# A nanobody against a response regulator transcription factor from Actinomycetes

Target sequence: MRLLEHVHDRRTRDDAAADRLSGQEAKVVTRVARGWTNNEVAADLNLSLSTVKTHLGRIQDKLSLRNRVEIAAWAWEHGIVR

Starting nanobody, numbered sequentially along the chain like the target: QVQLVESGGGLVRTGGSLRLSCAASGSISSIFLWKWYRQAPGLQREWIATILNGEFIVYASSVEGRFTGSRENEETVYLYLNNLEPEDTAVYYCEVRMRGTRDTYWGQGTQVTVSS

A model of the two together, with the target as the first chain:
């Protein structure tokens, strides 16, 4: 397998996973990438704390990420917030 | 292979408003995300906003609350610039990033000039 083809295939899978994020989930990702707490995210997006936690779980499932540090890293790596 | 055309720039007084547009043609179904940037003379480009899945999902803190955007359709996005200040003077660009390859395309930009 050529290196460039392998990198392209991984990027295609990552892009497809990001497409499965809802608009609200994508907004939560961006606030987590800024280092905001769940309470800060909830206030900014006018959501309950429990709803924010539900979104975080769905984001982790859809992107195959284990925690909020990985969510933040993912957003920066993919140029979502820069 | 996407071509982008920004428009809607112009000269406006402090406190004024403008609507910018970015129109894409070509392989638009392959666009992964759109971004707005601006660049003042002699400065680095400044990221302004990101559009993912047809929504403006985040704005840079320097413009949040003053700039808002919307997607008109799959080939056109708007950026509304409100309460403009002289430091908002810049060439405004849209950028798209393609799925998979991560290739990026930029338009030629549209000039916004804010006079005091």
């Amino acid at each position: 397998m050529r290196l460039l083809e392998h990198v392209h295939d991984r990027r295609t899978r990552d892009d497809a996973a990001a497409d499965r994020l809802s608009g609200q989930e994508a907004k939560v990702v961006t606030r987590v990438a800024r280092g905001w707490t769940n309470n800060e995210v909830a206030a900014d997006l006018n959501l309950s704390l429990s709803t924010v936690k539900t979104h975080l779980g769905r984001i982790q499932d859809k992107l195959s990420l284990r925690n909020r540090v990985e969510i933040a890293a993912w957003a920066w790596e993919h140029g979502i917030v820069r | 292979q996407v071509q982008l055309v920004e428009s809607g720039g112009g000269l406006v007084r402090t406190g004024g408003s403008l609507r910018l547009s970015c129109a894409a043609s070509g392989s638009i179904s392959s666009i992964f995300l759109w971004k707005w940037y601006r660049q003042a003379p002699g400065l680095q480009r400044e990221w302004i906003a990101t559009i993912l899945n047809g929504e403006f999902i985040v704005y840079a803190s320097s413009v949040e609350g003053r700039f808002t955007g919307s997607r008109e359709n799959e080939e056109t996005v708007y950026l509304y610039l409100n309460n403009l200040e002289p430091e908002d003077t810049a060439v405004y660009y849209c950028e798209v990033r393609m799925r998979g390859t991560r290739d990026t395309y930029w338009g030629q930009g549209t000039q916004v000039t804010v006079s005091s």

All structures and binding outcomes described here were predicted by computation, and none was measured.

## Round 1

With asparagine in place of the binder's Phe32, isoleucine in place of Leu33 and valine in place of Thr50, the complex seemed far more loosely bound in the prediction. No reliable pose emerged. Phe32 in CDR1 had rested against target Asp15 and Ala18, and Leu33 had grazed His78 and Ile80. Thr50 in CDR2 had hydrogen-bonded to the backbone of target Ile80, which valine's side chain cannot do, but no one change could be blamed. The starting design was kept.

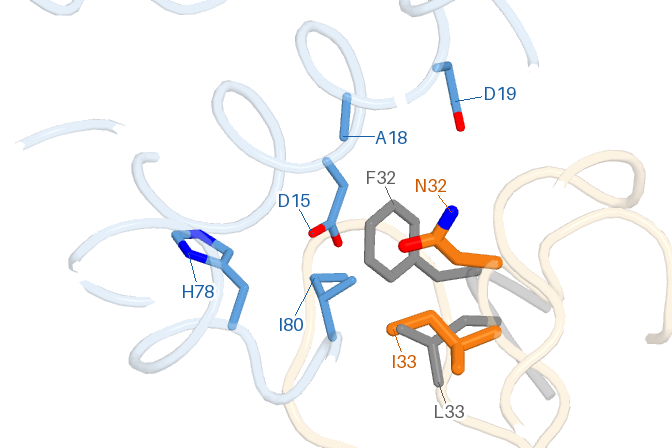
Asparagine and isoleucine in place of Phe32 and Leu33, laid onto the earlier pose near target Asp15, Ala18 and Ile80, with old side chains gray, new ones orange and target residues blue. Each close-up shows one of several predicted models, with close polar atoms joined by dashes; the text follows the consensus of the predictions, so the two can differ.

## Round 2

Leucine in place of Phe32 alone was predicted to make the nanobody bind worse. The smaller side chain still met target Asp15 but no longer Ala18. Binder Asn53 also lost its hydrogen bond to the Ala18 backbone, and Glu55 its salt bridge with target Lys27, suggesting that the disturbance spread into CDR2. The change was dropped.

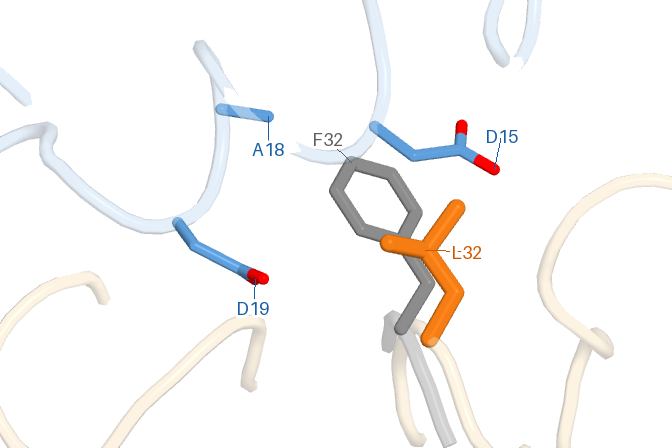
Leucine in place of Phe32, with target Asp15, Ala18 and Asp19.

## Round 3

Leucine in place of Phe32, together with phenylalanine in place of Val58, gave what was probably a far worse binder than the starting design. Val58 in CDR2 had lain against target Thr30. Since the leucine alone had still allowed a pose and this pair yielded no dependable one, the added ring may have been hard to accommodate. Neither change was kept.

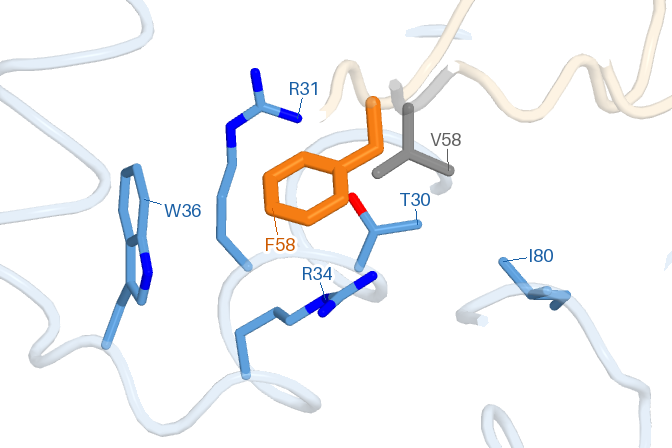
Phenylalanine in place of Val58, with target Thr30, Arg31 and Arg34.

## Round 4

In the variant with tryptophan in place of Tyr59, predicted recognition of the target was better. Both residues hydrogen-bonded to target Arg34 through their backbone, so the larger ring probably acted indirectly. Binder Phe32, Leu33 and Arg99 gained packing against target His78, Ile80 and Asp15, respectively, while the Trp47 contact with target Val81 and the Glu55 salt bridge disappeared. This became the best design so far.

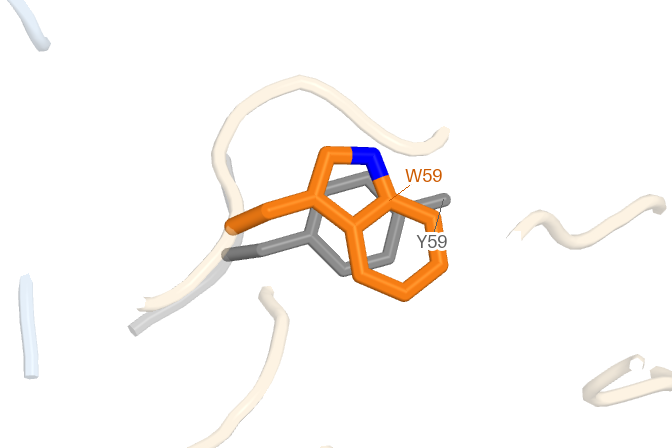
Tryptophan in place of Tyr59, with no target residue close enough to be drawn.

## Round 5

One would expect the variant with phenylalanine in place of Val58 to bind more weakly than the best design so far. The ring reached beyond target Thr30 to Arg31 and Arg34, but neighboring binder Trp59 lost its backbone hydrogen bond to Arg34. Wider contact with these polar residues apparently did not repay that loss, and the change was set aside.

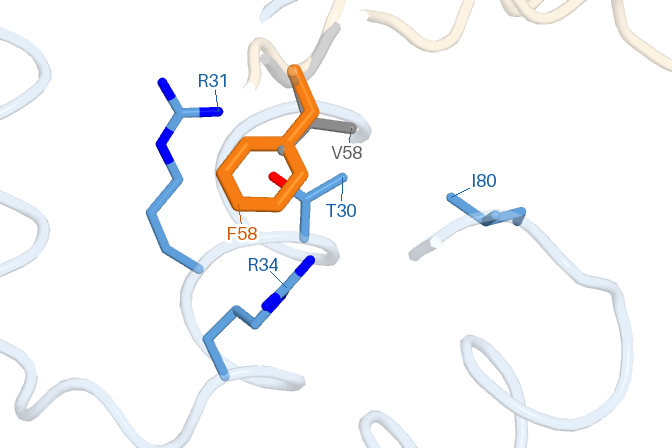
Phenylalanine in place of Val58, with target Thr30, Arg31, Arg34 and Ile80.

## Round 6

Alanine in place of Phe56, modeled with phenylalanine in place of Val58, appeared to enhance binding. The pose shifted, and Phe58 now lay on target Ala26, Val29 and Ile80, a nonpolar surface well suited to an aromatic ring. Ala56 nestled against target Leu21, whereas Phe56 had only brushed Lys27.

In the framework, Tyr37 gained packing and a hydrogen bond to the backbone of target Arg82, and Trp47 regained Val81. Phe32 and Leu33 gave up their recent gains, and Asn53 its bond to Ala18. Only the alanine distinguished this variant from that of round 5, so removing bulk at 56 presumably let Phe58 find a better seat. Both changes were carried forward.

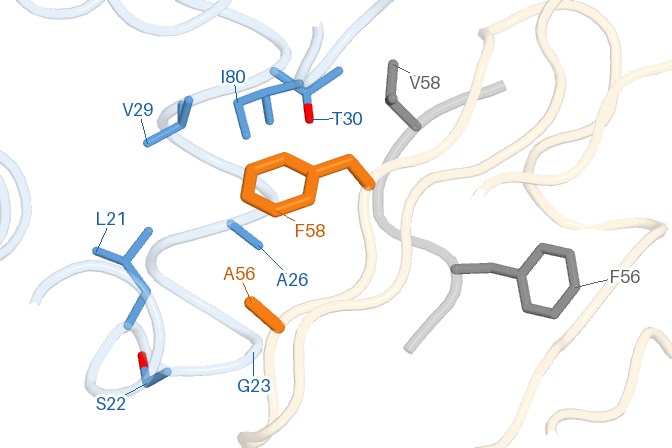
Alanine and phenylalanine in place of Phe56 and Val58, with target Leu21, Ala26, Val29 and Ile80.

## Round 7

With leucine in place of Phe32 and tyrosine in place of Trp59, the modeled complex seemed much more loosely bound. Phe32 had covered target Asp15 and Ala18, while Trp59 had only skimmed Thr30. The variant had no trustworthy pose to explain the decline, though each change had already been the less favored option in an earlier comparison. Both were discarded.

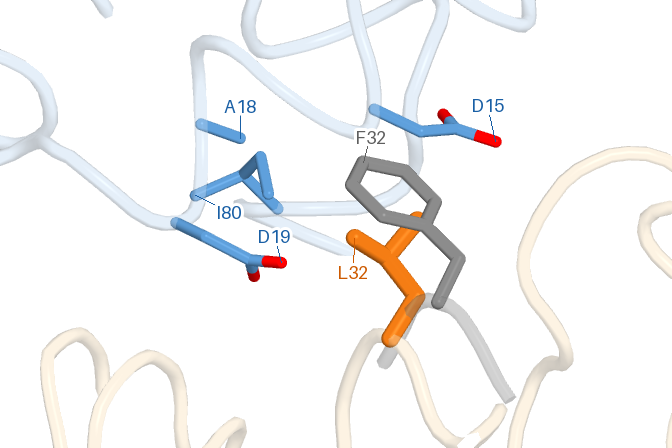
Leucine in place of Phe32, with target Asp15, Ala18, Asp19 and Ile80.

## Round 8

Leucine in place of Phe32 and phenylalanine in place of Ile57 made the nanobody bind worse in the prediction. Leu32 again held target Asp15 without Ala18, and Phe57 in CDR2, like the isoleucine, scarcely reached target Ala26. Binder Asn53 gained hydrogen bonds to the backbone of target Asp19 and Leu21, while Glu55 came away from Ser22. These mixed effects gave no clear explanation, and the round 6 design stood.

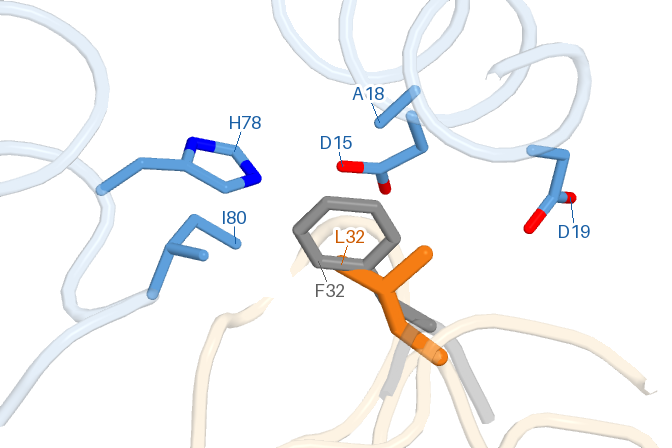
Leucine in place of Phe32, with target Asp15, Ala18 and His78.

## Round 9

Methionine in place of Leu52, with phenylalanine in place of Arg99, probably made a much poorer binder. No credible pose was found. Leu52 in CDR2 had sat on target Ala18, and Arg99 in CDR3 had formed a salt bridge with target Asp19. An uncharged ring cannot replace that pairing, although the methionine may also have contributed. Neither was retained.

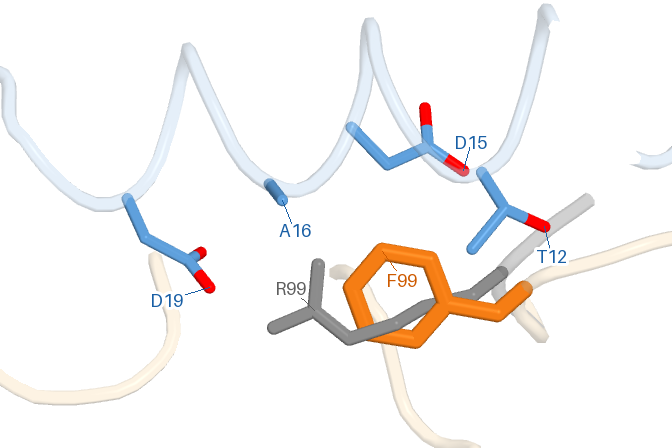
Phenylalanine in place of Arg99, laid onto the earlier pose near target Asp15 and Asp19.

## Round 10

In the variant with leucine in place of Phe32, proline in place of Gly54 and phenylalanine in place of Ile57, computed recognition was better. Leu32 now lay against target Asp14 and Asp15, while Phe57 remained at the fringe near Ala26. Binder Leu52 added target Ala17, and Asn53 hydrogen-bonded to the backbone of Ala18 and Leu21. Glu55 left target Ser22, and Gly100 lost its backbone bond to Asp15.

Proline was the only difference from round 8, yet it made no lasting contact where glycine had grazed target Asp19. Because proline restricts the backbone, it may have held CDR2 in a shape that presented its neighbors well. All three changes entered the best design so far.

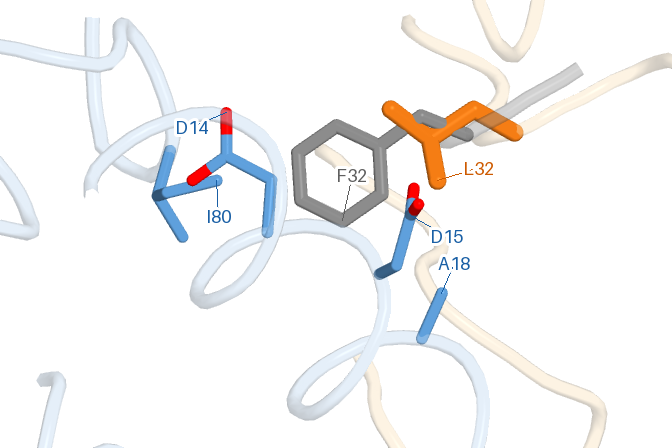
Leucine in place of Phe32, with target Asp14, Asp15 and Ala18.

## Round 11

A variant with phenylalanine in place of both Thr50 and Ala56, and leucine in place of Arg97, would be expected to bind far more weakly. It could not be placed with confidence. The changes removed side chains that had hydrogen-bonded to the target backbone, Thr50 at Ile80 and Arg97 of CDR3 at His78, and restored bulk where Ala56 had met target Leu21. Any of these could have mattered, and all were rejected.

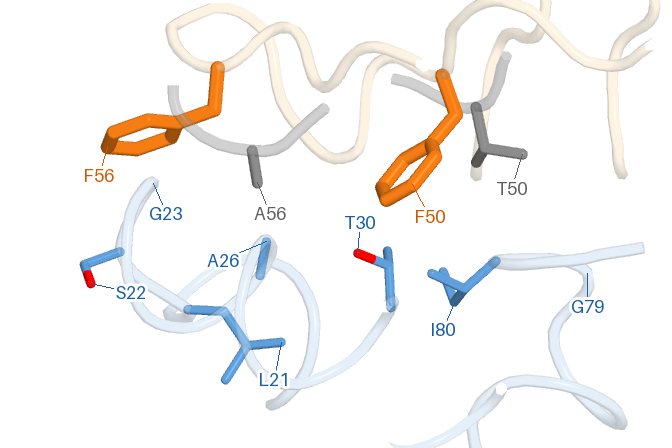
Phenylalanines in place of Thr50 and Ala56, with target Leu21, Gly79 and Ile80.

## Round 12

Modeling valine in place of Leu32 and tyrosine in place of Phe58 appeared to impair binding severely. The nanobody adopted a different pose, with Val32 against target Asp19 and Leu63 instead of Asp14 and Asp15. Tyr58 kept only Ile80 of the target patch that Phe58 had covered, losing Leu21, Ala26 and Val29. A hydroxyl may be unwelcome on that nonpolar surface, but its effect could not be separated from the valine's. The round 10 design remained.

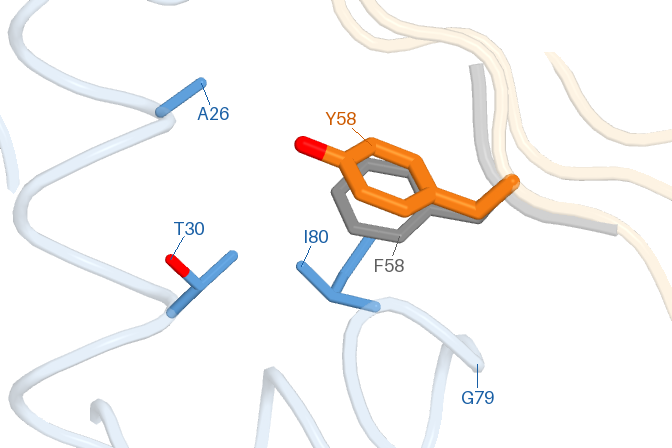
Tyrosine in place of Phe58, with the old binder laid onto the new pose, near target Ala26, Thr30 and Ile80.

## Round 13

With proline in place of Phe58, tyrosine in place of Trp59 and serine in place of Arg102, the predicted complex seemed far looser. No pose was convincing. Proline removed the ring from the nonpolar patch and might have distorted the backbone beside position 59, which had bonded to target Arg34. Serine could not reproduce the salt bridge from Arg102 in CDR3 to target Asp15, and was probably too short to reach Arg11 as arginine had. The three were dropped without their effects being distinguished.

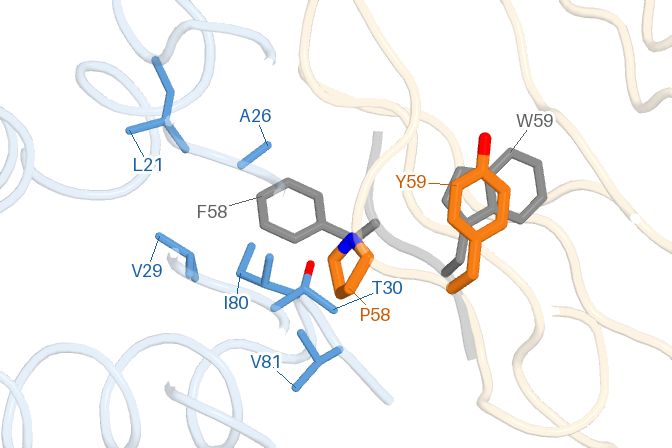
Proline and tyrosine in place of Phe58 and Trp59, laid onto the earlier pose near target Leu21, Ala26, Val29 and Ile80.

## Round 14

Glutamine in place of Trp59 was predicted to make the nanobody bind much worse. The variant had no reliable pose, even though the hydrogen bond to target Arg34 had come from the backbone, which glutamine shares. The contacts therefore did not explain the loss. Taken with round 4, it suggested that the large ring supported the local shape of the binder. Tryptophan stayed.

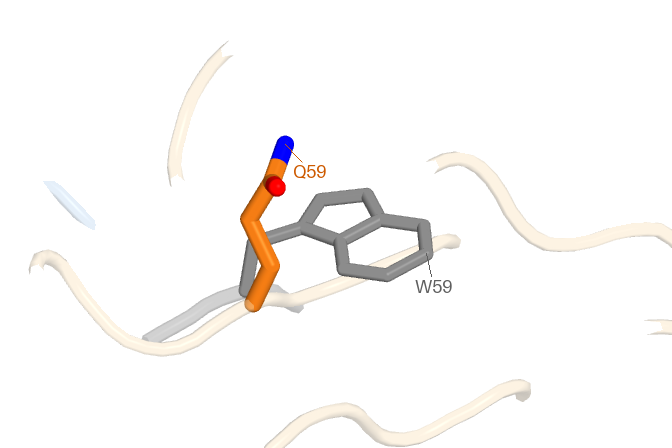
Glutamine in place of Trp59, laid onto the earlier pose, with no target residue close enough to be drawn.

## Round 15

Methionine in place of Leu52 gave what was probably a far worse binder. It kept target Ala17 and Ala18 and extended to Trp74, and binder Asn53 gained a hydrogen bond to the Ala17 backbone. Only the packing of binder Leu32 on target Asp15 was lost, which hardly accounted for so large a decline. Compact, branched leucine may have fitted better than the flexible methionine, and it was retained.

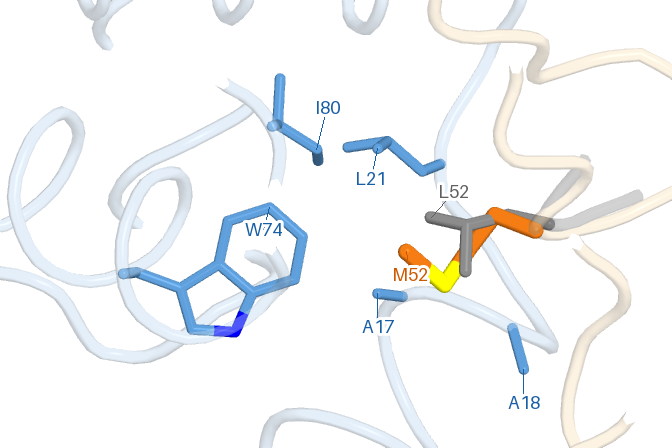
Methionine in place of Leu52, with target Ala17, Ala18 and Trp74.

## Round 16

In the variant with arginine in place of Leu32, modeled recognition was much poorer. Arginine formed a salt bridge with target Asp15 but gave up Asp14. Binder Lys35 and Tyr37 lost their hydrogen bonds to the backbone of target Arg82, leaving Lys35 near that residue's like charge. Leu52 also left target Ala17, though Asn53 gained a backbone partner in Asp19. With binder Arg99 and Arg102 already serving this acidic stretch, another charge probably offered too little to offset the disruption. Leucine was kept.

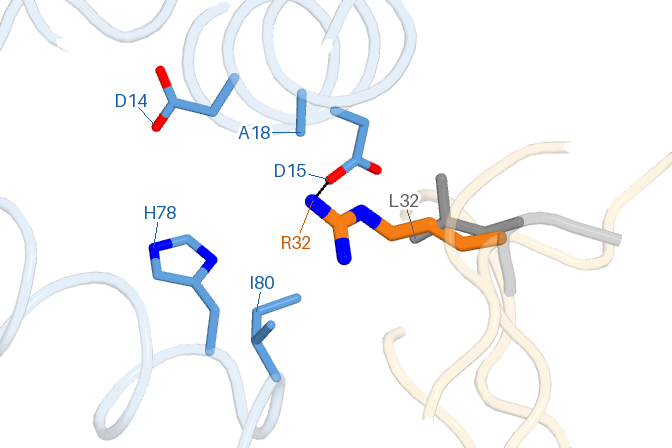
Arginine in place of Leu32, with target Asp14, Asp15 and Ala18.

## Round 17

One would expect threonine in place of Phe57, combined with lysine in place of Arg97, to weaken binding greatly. The prediction settled on no dependable pose. Phe57 had made only a glancing contact with target Ala26, whereas Arg97 had hydrogen-bonded to the His78 backbone. Lysine preserves the charge but has less reach and fewer hydrogen-bond donors, making it a plausible but unproven cause. Neither change was adopted.

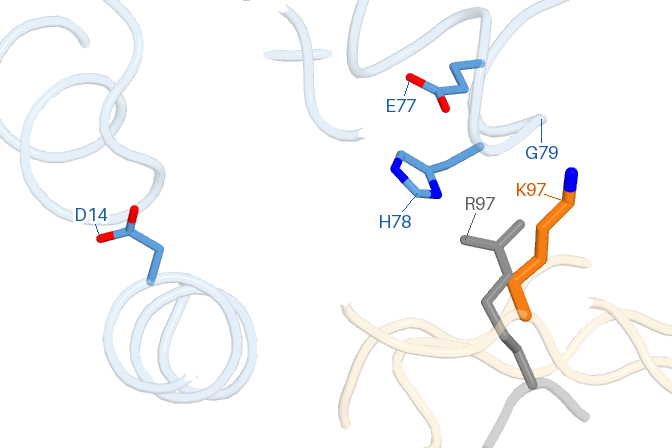
Lysine in place of Arg97, with target Glu77, His78 and Gly79.

## The final design

The best design overall came from round 10 and was predicted to bind far better than the starting nanobody, with a confidently modeled interface. It carried Leu32, Pro54, Ala56, Phe57, Phe58 and Trp59.

Final sequence: QVQLVESGGGLVRTGGSLRLSCAASGSISSILLWKWYRQAPGLQREWIATILNPEAFFWASSVEGRFTGSRENEETVYLYLNNLEPEDTAVYYCEVRMRGTRDTYWGQGTQVTVSS

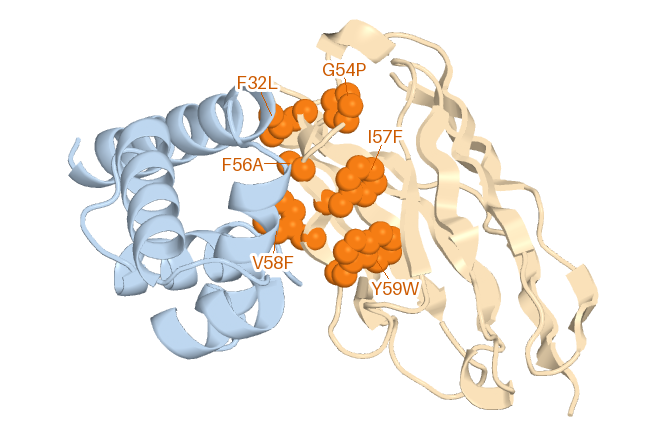
The whole final complex, with the target pale blue, the binder pale orange and the side chains that differ from the start shown as orange spheres.

## What the predictions favor for this target

The predictions favored phenylalanine at binder position 58, lying across target Leu21, Ala26, Val29 and Ile80, provided that position 56 was small. Leucine at 52 suited target Ala17 and Ala18, and Asn53 bonded to the adjacent backbone. Tryptophan at 59 and proline at 54 appeared to help through shape. Leucine at 32 accompanied an improvement only when that proline was present, and the value of Phe57 was never isolated.

Polar contacts surrounded this core, though their individual worth was not tested. Binder Lys35, Tyr37, Thr50 and Arg97 hydrogen-bonded to the target backbone between His78 and Arg82, with Trp47 against Val81 and Arg82. Binder Arg99 and Arg102 paired with the acidic stretch at target Asp15 and Asp19, and Glu64 with target Arg31 and Arg34.

The predictions argued against bulky rings at both 56 and 58, methionine at 52, arginine at 32 and a smaller residue at 59. Every combination that replaced Thr50 or one of these CDR3 arginines also fared badly. An added contact or salt bridge was no guarantee of better predicted binding when it displaced interactions elsewhere.